Researcher: The target is a YbjN domain-containing protein from Scytonema.

Target sequence: MTNPEISQLLPILQQNGFVTQLLPASNEFPNEQLFVALGTEHKYQTWKLEMLLLPGVDDPPLLQLFLLLPLEVRETAILNLVSVIVYLNDRLPLPGFGFNWQDGIIYYRLIVPCPNQELDGEAILGTIRMICYLVDEFVEILEDVAQGNKNQEQGMQAIEQKIAG

Starting minibinder sequence: MKTLKFDNYDEAILFKDIVIPALGVDLSLVKLREESPDGGKASIPVPDEEYERLKKMAEKYKNARKKYSSYSL

A model of the two together, with the target as the first chain:
């Protein structure tokens, strides 16, 4: 069996109306990267989900889905934000959101094993749609906490209201 | 206008398409400039008042992408 290539996802993604961008391997990024445009309601923006097969892992291969949320984070809000992210992930069917402490970056990151050296296009498509939904539901709350407009308790309350509503 | 510089065109396109819109900067009239077609370098003109904010985010975005794209078990 040969390892899958991320480009194998292009037909199913394009047939389902996704705008895609395939970046070749380079000195800085040793594997091909596939970006998928996600339409969002947040600030009327398009977000790009990055997909790649993690290098050096092939039994089974691991597909990483990574979405940077380029939200500004105030240093004084970091502890509130991290607490709200943990609270949120505990309530998600598909966790999760994360925070990069070194660079102050909010993200959503998911690792999907690829059994039998195959990319399951239907399952991956459904996963992409779920990620888009979760970001649309919660990114504004995360931004408010990150900017200090909501504290920890207010962020948690906003999450509960989204889930109930 | 000030100029964000990128070592390759694909990185500039990703930043223009992913990060700048998420920060609420209106670039509807701004076009990507190719600095070196054979070397792939590019730049994005941005409003002066947004330059430092966008430059800082470009560095953070690239660092995060590098970390997770080379991440292994």
């Amino acid at each position: 069996m040969t390892n899958p290539e991320i480009s194998q996802l292009l037909p199913i993604l394009q047939q389902n109306g996704f705008v895609t961008q395939l970046l070749p391997a380079s000195n800085e990024f040793p594997n091909e990267q596939l970006f998928v445009a996600l339409g969002t309601e947040h600030k009327y923006q398009t977000w790009k989900l990055e997909m790649l097969l993690l290098p050096g892992v092939d039994d089974p291969p691991l597909l990483q889905l990574f979405l940077l949320l380029p939200l500004e984070v105030r240093e004084t809000a970091i502890l509130n934000l991290v607490s709200v992210i943990v609270y949120l992930n505990d309530r998600l069917p598909l966790p999760g959101f994360g925070f990069n402490w070194q660079d102050g970056i909010i993200y959503y990151r998911l690792i999907v094993p690829c059994p039998n050296q195959e990319l399951d296009g239907e399952a991956i498509l459904g996963t992409i749609r779920m990620i888009c939904y979760l970001v649309d539901e919660f990114v504004e709350i995360l931004e408010d906490v990150a900017q200090g407009n909501k504290n920890q308790e207010q962020g948690m309350q906003a999450i509960e209201q989204k889930i109930a509503g | 206008m000030k100029t964000l510089k990128f070592d390759n065109y694909d990185e500039a396109i990703l930043f223009k398409d992913i990060v700048i819109p998420a920060l609420g900067v209106d670039l509807s009239l701004v076009k990507l400039r190719e600095e070196s077609p054979d070397g792939g370098k590019a730049s994005i003109p941005v409003p002066d008042e947004e330059y430092e904010r966008l430059k800082k985010m470009a560095e953070k975005y690239k660092n995060a992408r590098k970390k997770y794209s080379s991440y292994s078990l």

Modeller: Every structure and outcome here is a computed view of the interface, not a laboratory measurement.

Researcher: Does Ser70Gly in the binder give stronger predicted binding than the starting design?

Modeller: No, predicted binding is about the same. Serine and glycine alike only graze the target's Pro55 from this loop, so there seems little to lose. The starting sequence remains the working design.

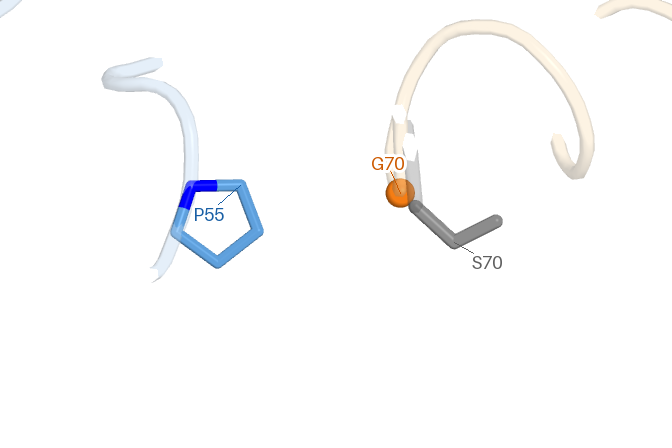
Ser70Gly near the target's Pro55, with the old side chain gray, the new one orange and target residues blue. The close-ups each come from a single predicted structure, whose polar contacts are dashed; the description keeps to bonds found in a majority of the models.

Researcher: True or false: with Leu14Lys, predicted binding falls below the working design's.

Modeller: True, it falls far below. Leu14, in the binder's first helix, rests against the target's Phe35. With lysine, no reliable bound arrangement emerges, plausibly because a charge is costly on this hydrophobic patch. Leucine stays.

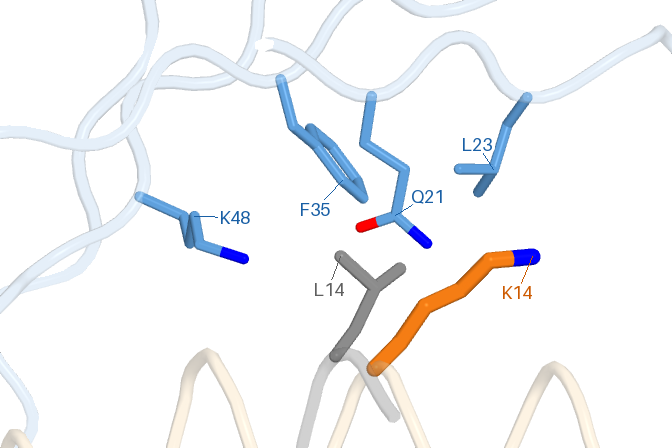
Leu14Lys with the target's Gln21, Leu23, Phe35 and Lys48.

Researcher: What does Pro21Arg/Tyr61Phe do to binding?

Modeller: Little, by prediction, so neither mutation is kept. In the first helix, arginine loses proline's packing and backbone hydrogen bond with the target's Gln45. In the second, phenylalanine only brushes the target's Leu68, where tyrosine sits snugly. A new hydrogen bond from the binder's Ser69 to the target's Glu50 may help compensate.

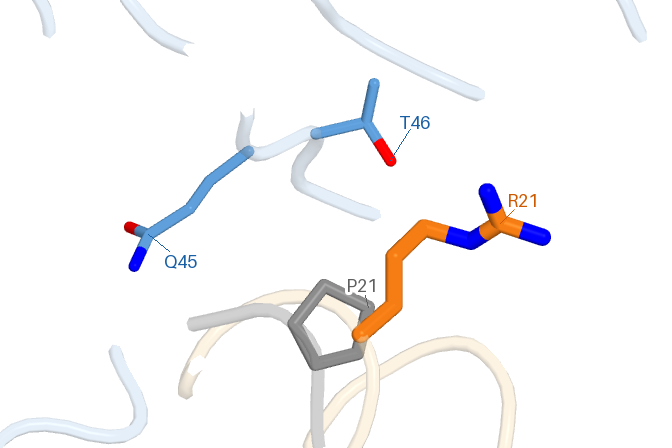
Pro21Arg with the target's Gln45 and Thr46.

Researcher: Where does Met57Trp/Ala64Val stand relative to the working design?

Modeller: Ahead in predicted binding, so it becomes the working design. Both positions lie in the second helix. Methionine leans on the target's Pro70, while tryptophan spreads across Pro70, Leu71, Glu72 and Ile105 and hydrogen-bonds to Glu72. Valine reaches the target's Phe66, Leu68, Asn100 and Ile105, where alanine makes scant contact. Both probably cover more nonpolar surface, though their shares cannot be separated.

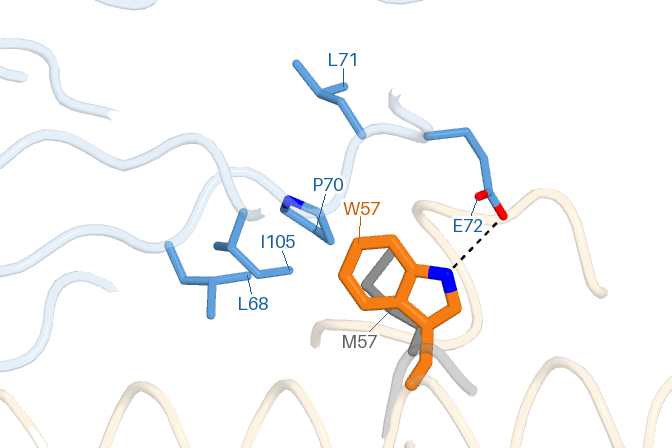
Met57Trp with the target's Leu68, Pro70, Leu71, Glu72 and Ile105.

Researcher: Does Arg53Tyr/Arg65Gln strengthen binding?

Modeller: No, predicted binding weakens, and both arginines stay. From the second helix, Arg53 forms a salt bridge with the target's Glu72, and Arg65 with its Glu50. The neutral replacements lose these, although glutamine still contacts the target's Phe29 and Gln33. Positive charge seems to suit these acidic spots, but either mutation could be responsible.

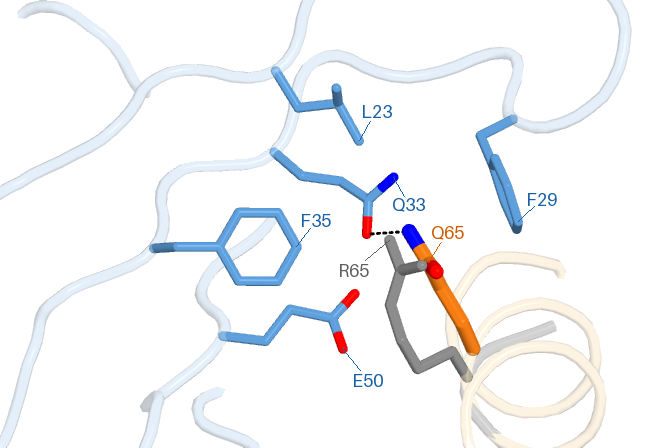
Arg65Gln with the target's Leu23, Phe29, Gln33, Phe35 and Glu50.

Researcher: True or false: Trp57His binds less well than the working design.

Modeller: True, according to the prediction. Histidine merely skims the target's Glu72, giving up the hydrogen bond and the packing from Pro70 to Ile105. Its smaller, more polar ring apparently cannot span this patch. As a lone mutation, it shows that the model favors tryptophan here, and tryptophan stays.

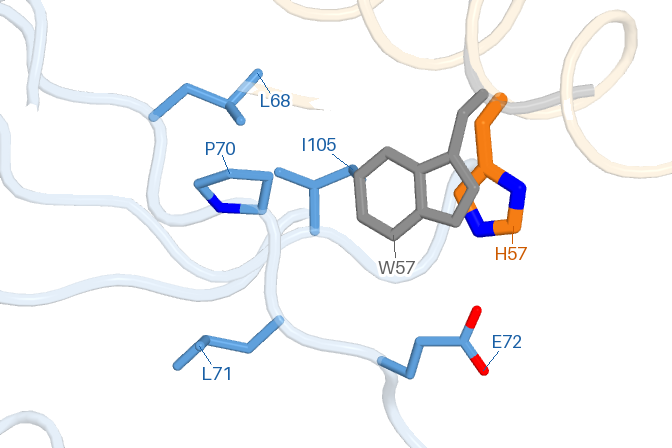
Trp57His with the target's Leu68, Pro70, Leu71, Glu72 and Ile105.

Researcher: What consequence does Pro21Val/Ser70Tyr have?

Modeller: Expected binding is essentially unchanged, and the pair is set aside. Valine loses proline's backbone hydrogen bond to the target's Gln45. Tyrosine keeps serine's current contact with the target's Pro30 and adds a hydrogen bond to the Glu28 backbone. These changes may cancel, or both positions may simply be tolerant.

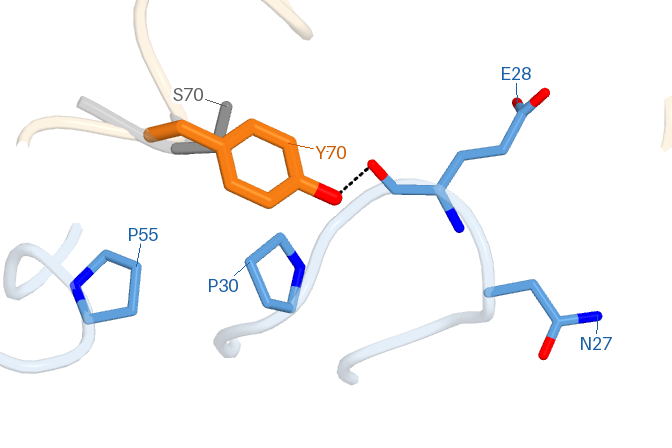
Ser70Tyr with the target's Asn27, Glu28, Pro30 and Pro55.

Researcher: How does Tyr68His compare with the working design?

Modeller: It falls behind in predicted binding, so tyrosine stays. Late in the second helix, both rings lie against the target's Phe66, Tyr107 and Arg109, and both residues make a backbone hydrogen bond to Gln64. Only tyrosine hydrogen-bonds to the target's Asn100, which suggests that the reach of its hydroxyl matters.

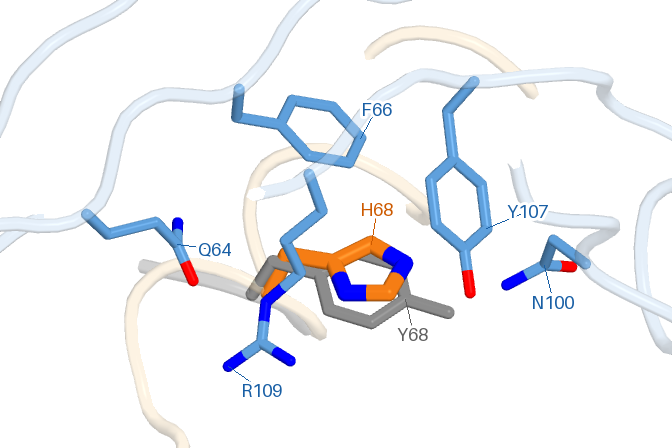
Tyr68His with the target's Gln64, Phe66, Asn100, Tyr107 and Arg109.

Researcher: Does Leu14Asp/Tyr68Phe improve binding?

Modeller: No, computed binding is weaker, and neither is kept. Aspartate abandons the target's Leu23 and Phe35 for a salt bridge with Lys48, while the binder's Asp17 loses its own bridge to that lysine. Phenylalanine keeps the ring packing but lacks a hydroxyl for the target's Asn100. Either loss could explain the result, and both fit the earlier variants.

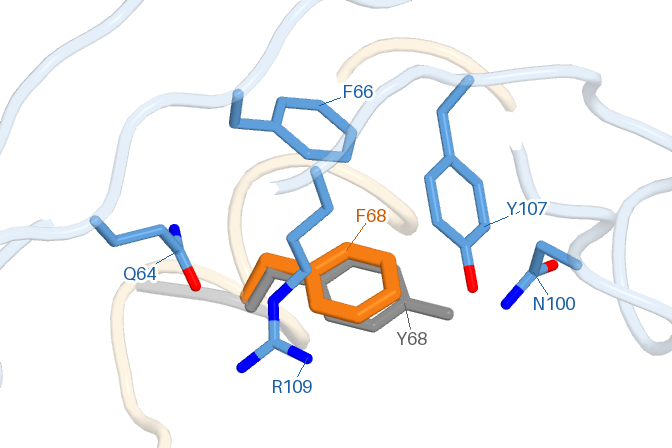
Tyr68Phe with the target's Gln64, Phe66, Asn100, Tyr107 and Arg109.

Researcher: True or false: Arg53Lys/Trp57Gln weakens binding.

Modeller: True, the model expects weaker binding, so the working design stands. Neither new side chain holds a lasting contact with the target. Lysine keeps the charge but not the salt bridge to the target's Glu72, and glutamine offers no broad ring for the Pro70 patch. Losing tryptophan might be enough by itself.

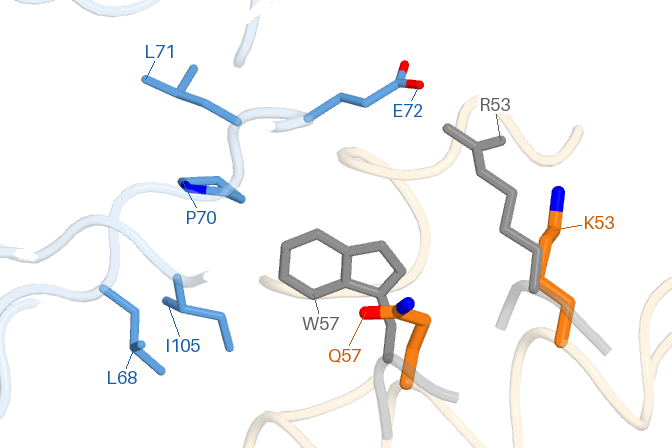
Trp57Gln and Arg53Lys with the target's Leu68, Pro70, Leu71, Glu72 and Ile105.

Researcher: What effect does Lys60Asn/Tyr61Met have?

Modeller: Predicted binding drops, and both are discarded. In the second helix, Lys60 lies along the target's Asp103 and Ile105. The shorter asparagine hydrogen-bonds to the Asp103 backbone but no longer reaches Ile105. Methionine meets the target's Leu68 as tyrosine does, although the binder's Val64 loses touch with it. Thinner hydrophobic coverage is a possible cause.

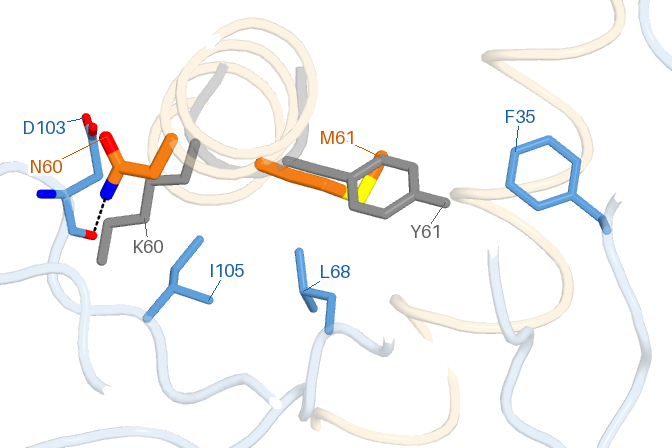
Lys60Asn and Tyr61Met with the target's Phe35, Leu68, Asp103 and Ile105.

Researcher: Where does Trp57Phe/Tyr71Gly rank against the working design?

Modeller: Behind it in modelled binding, so it is not adopted. Phenylalanine covers the target's Leu68, Pro70 and Ile105 but loses Leu71 and Glu72, having no ring NH to donate a hydrogen bond. Position 71, in the binder's tail, only skirts the target's Leu54 and Pro55 with either residue. The tryptophan is the likelier loss, though it is not isolated here.

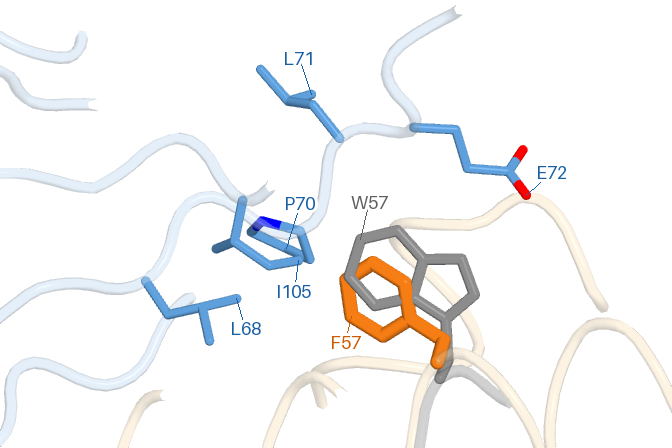
Trp57Phe with the target's Leu68, Pro70, Leu71, Glu72 and Ile105.

Researcher: Does Asp17Glu/Tyr71Gly bring stronger binding?

Modeller: Yes, predicted binding is stronger, making this the working design. In the first helix, the longer glutamate trades aspartate's salt bridge with the target's Lys48 for a hydrogen bond to Gln21, and the binder's Ile18 gains contact with the target's Phe35. Glycine removes a ring that is scarcely engaged. The first helix may sit better, but neither mutation can be credited alone.

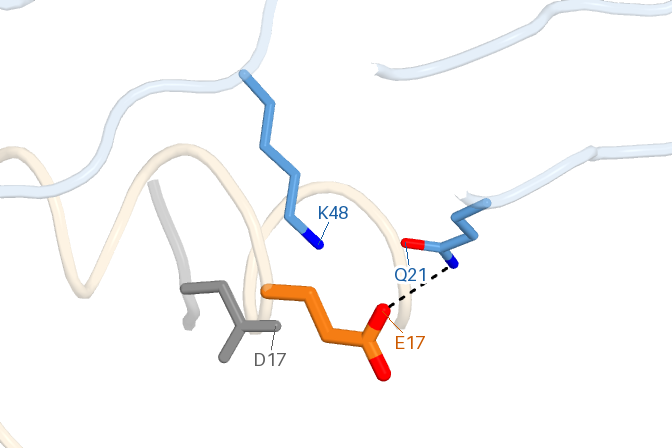
Asp17Glu with the target's Gln21 and Lys48.

Researcher: True or false: Glu17Lys/Tyr68Glu binds less well than the working design.

Modeller: True, far less well in the prediction, and it is dropped. Lysine loses the hydrogen bond to the target's Gln21 and finds no stable partner. Glutamate at 68 gives up the target's Tyr107, Arg109 and Asn100 and brings negative charge close to Glu50. Repulsion and lost aromatic packing probably contribute, as may the charge reversal at 17.

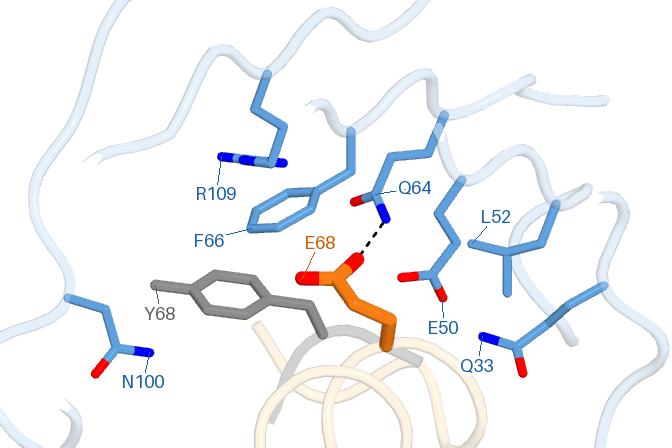
Tyr68Glu with the target's Gln33, Glu50, Leu52, Gln64, Phe66, Asn100 and Arg109.

Researcher: What does Ile18Asp do to binding?

Modeller: It makes no clear predicted difference, so isoleucine stays. This first-helix position loses the target's Phe35 but remains against Lys48 and gains a hydrogen bond to its backbone. That polar contact plausibly offsets the lost packing.

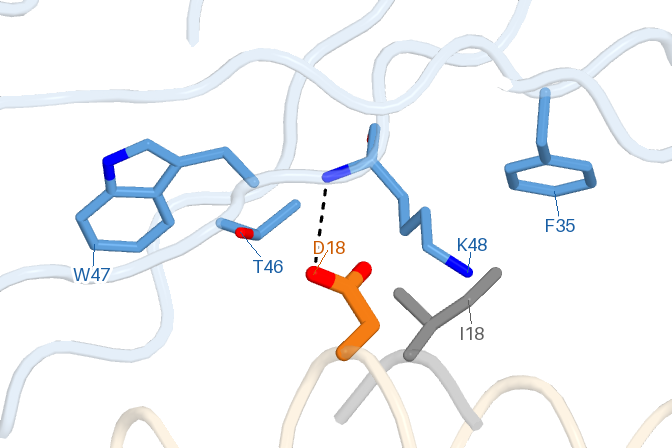
Ile18Asp with the target's Phe35, Thr46, Trp47 and Lys48.

Researcher: Where does Ile18Asp/Ser70Gly stand?

Modeller: Level with the working design in predicted binding, and it is not carried forward. Aspartate makes the same trade, while glycine loosens the contact that serine now has with the target's Phe29. Both positions again appear forgiving.

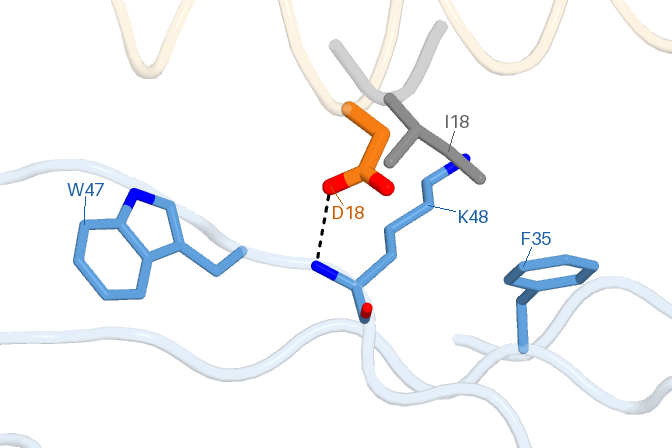
Ile18Asp with the target's Phe35, Trp47 and Lys48.

Researcher: Does Glu11Asn strengthen binding?

Modeller: Yes, by prediction, and it joins the working design. In the first helix, glutamate has no persistent target partner, and asparagine only brushes the target's Phe29, so direct contacts explain little. Some earlier variants place Glu11 near the target's Glu28, so removing its charge may ease repulsion. The binder's Asn8 now hydrogen-bonds to Glu28, and its Arg65 regains the salt bridge to the target's Glu50.

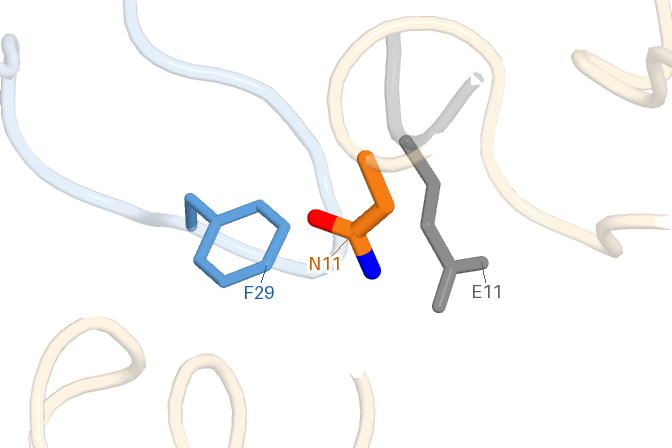
Glu11Asn with the target's Phe29.

Researcher: True or false: Ala22Gln weakens binding.

Modeller: True, predicted binding declines, so alanine stays. Both residues nestle against the target's Trp47 and Pro70 from the first helix, and glutamine adds hydrogen bonds with Gln45 and Thr46. These local contacts do not explain the decline. The binder's Arg65 loses its bridge to the target's Glu50, so the extra bulk may shift the fit.

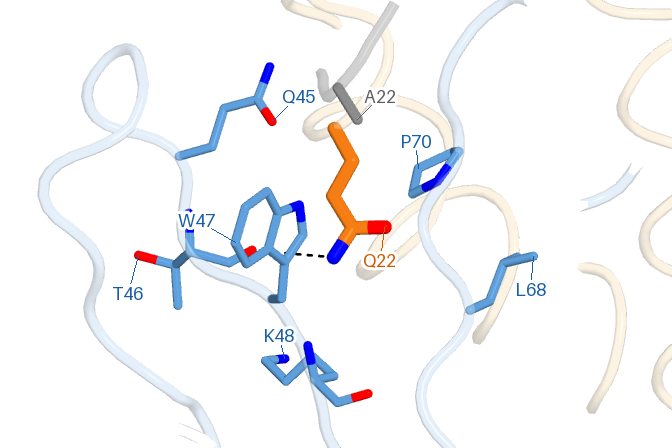
Ala22Gln with the target's Gln45, Thr46, Trp47, Lys48, Leu68 and Pro70.

Researcher: Which design is best overall?

Modeller: The one carrying Glu11Asn/Asp17Glu/Met57Trp/Ala64Val/Tyr71Gly. Its predicted binding is far better than the starting design's, and its interface is modelled with confidence.

Final sequence: MKTLKFDNYDNAILFKEIVIPALGVDLSLVKLREESPDGGKASIPVPDEEYERLKKWAEKYKNVRKKYSSGSL

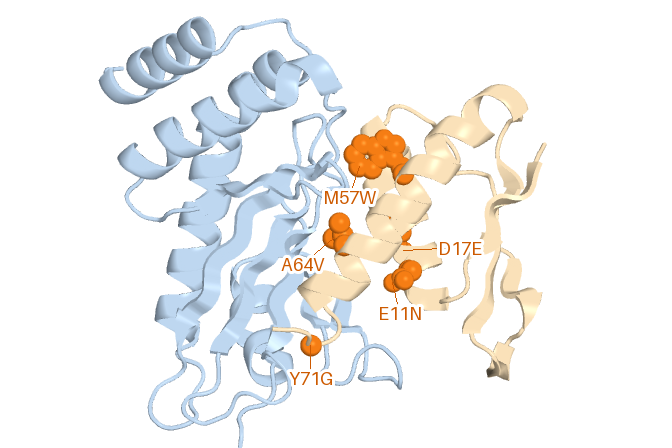
The final complex, with the target pale blue, the binder pale orange and side chains that differ from the start as orange spheres.

Researcher: What does this target want from a binder?

Modeller: The predictions favor hydrophobic anchors with well-placed polar groups. The binder's Leu14 covers the target's Leu23 and Phe35. Trp57 spans the target's Pro70 patch and hydrogen-bonds to Glu72, while Tyr68 supplies a ring for the target's Phe66 and Arg109 and a hydroxyl for Asn100. Val64, introduced together with Trp57, adds nonpolar contact with the target's Phe66 and Ile105.

Around these, the favored binder has neutral Asn11, small Ala22 and, on evidence from paired mutations only, Arg53 and Arg65 facing the target's Glu72 and Glu50, Lys60 along its Asp103 and Ile105, and Glu17, which pairs with the target's Lys48 in the final model. Binder positions 18, 21 and 70 appear tolerant.

The predictions argue against charge at binder position 14, smaller side chains at 57, replacing tyrosine at 68 and extra bulk at 22. An added hydrogen bond does not by itself promise stronger predicted binding.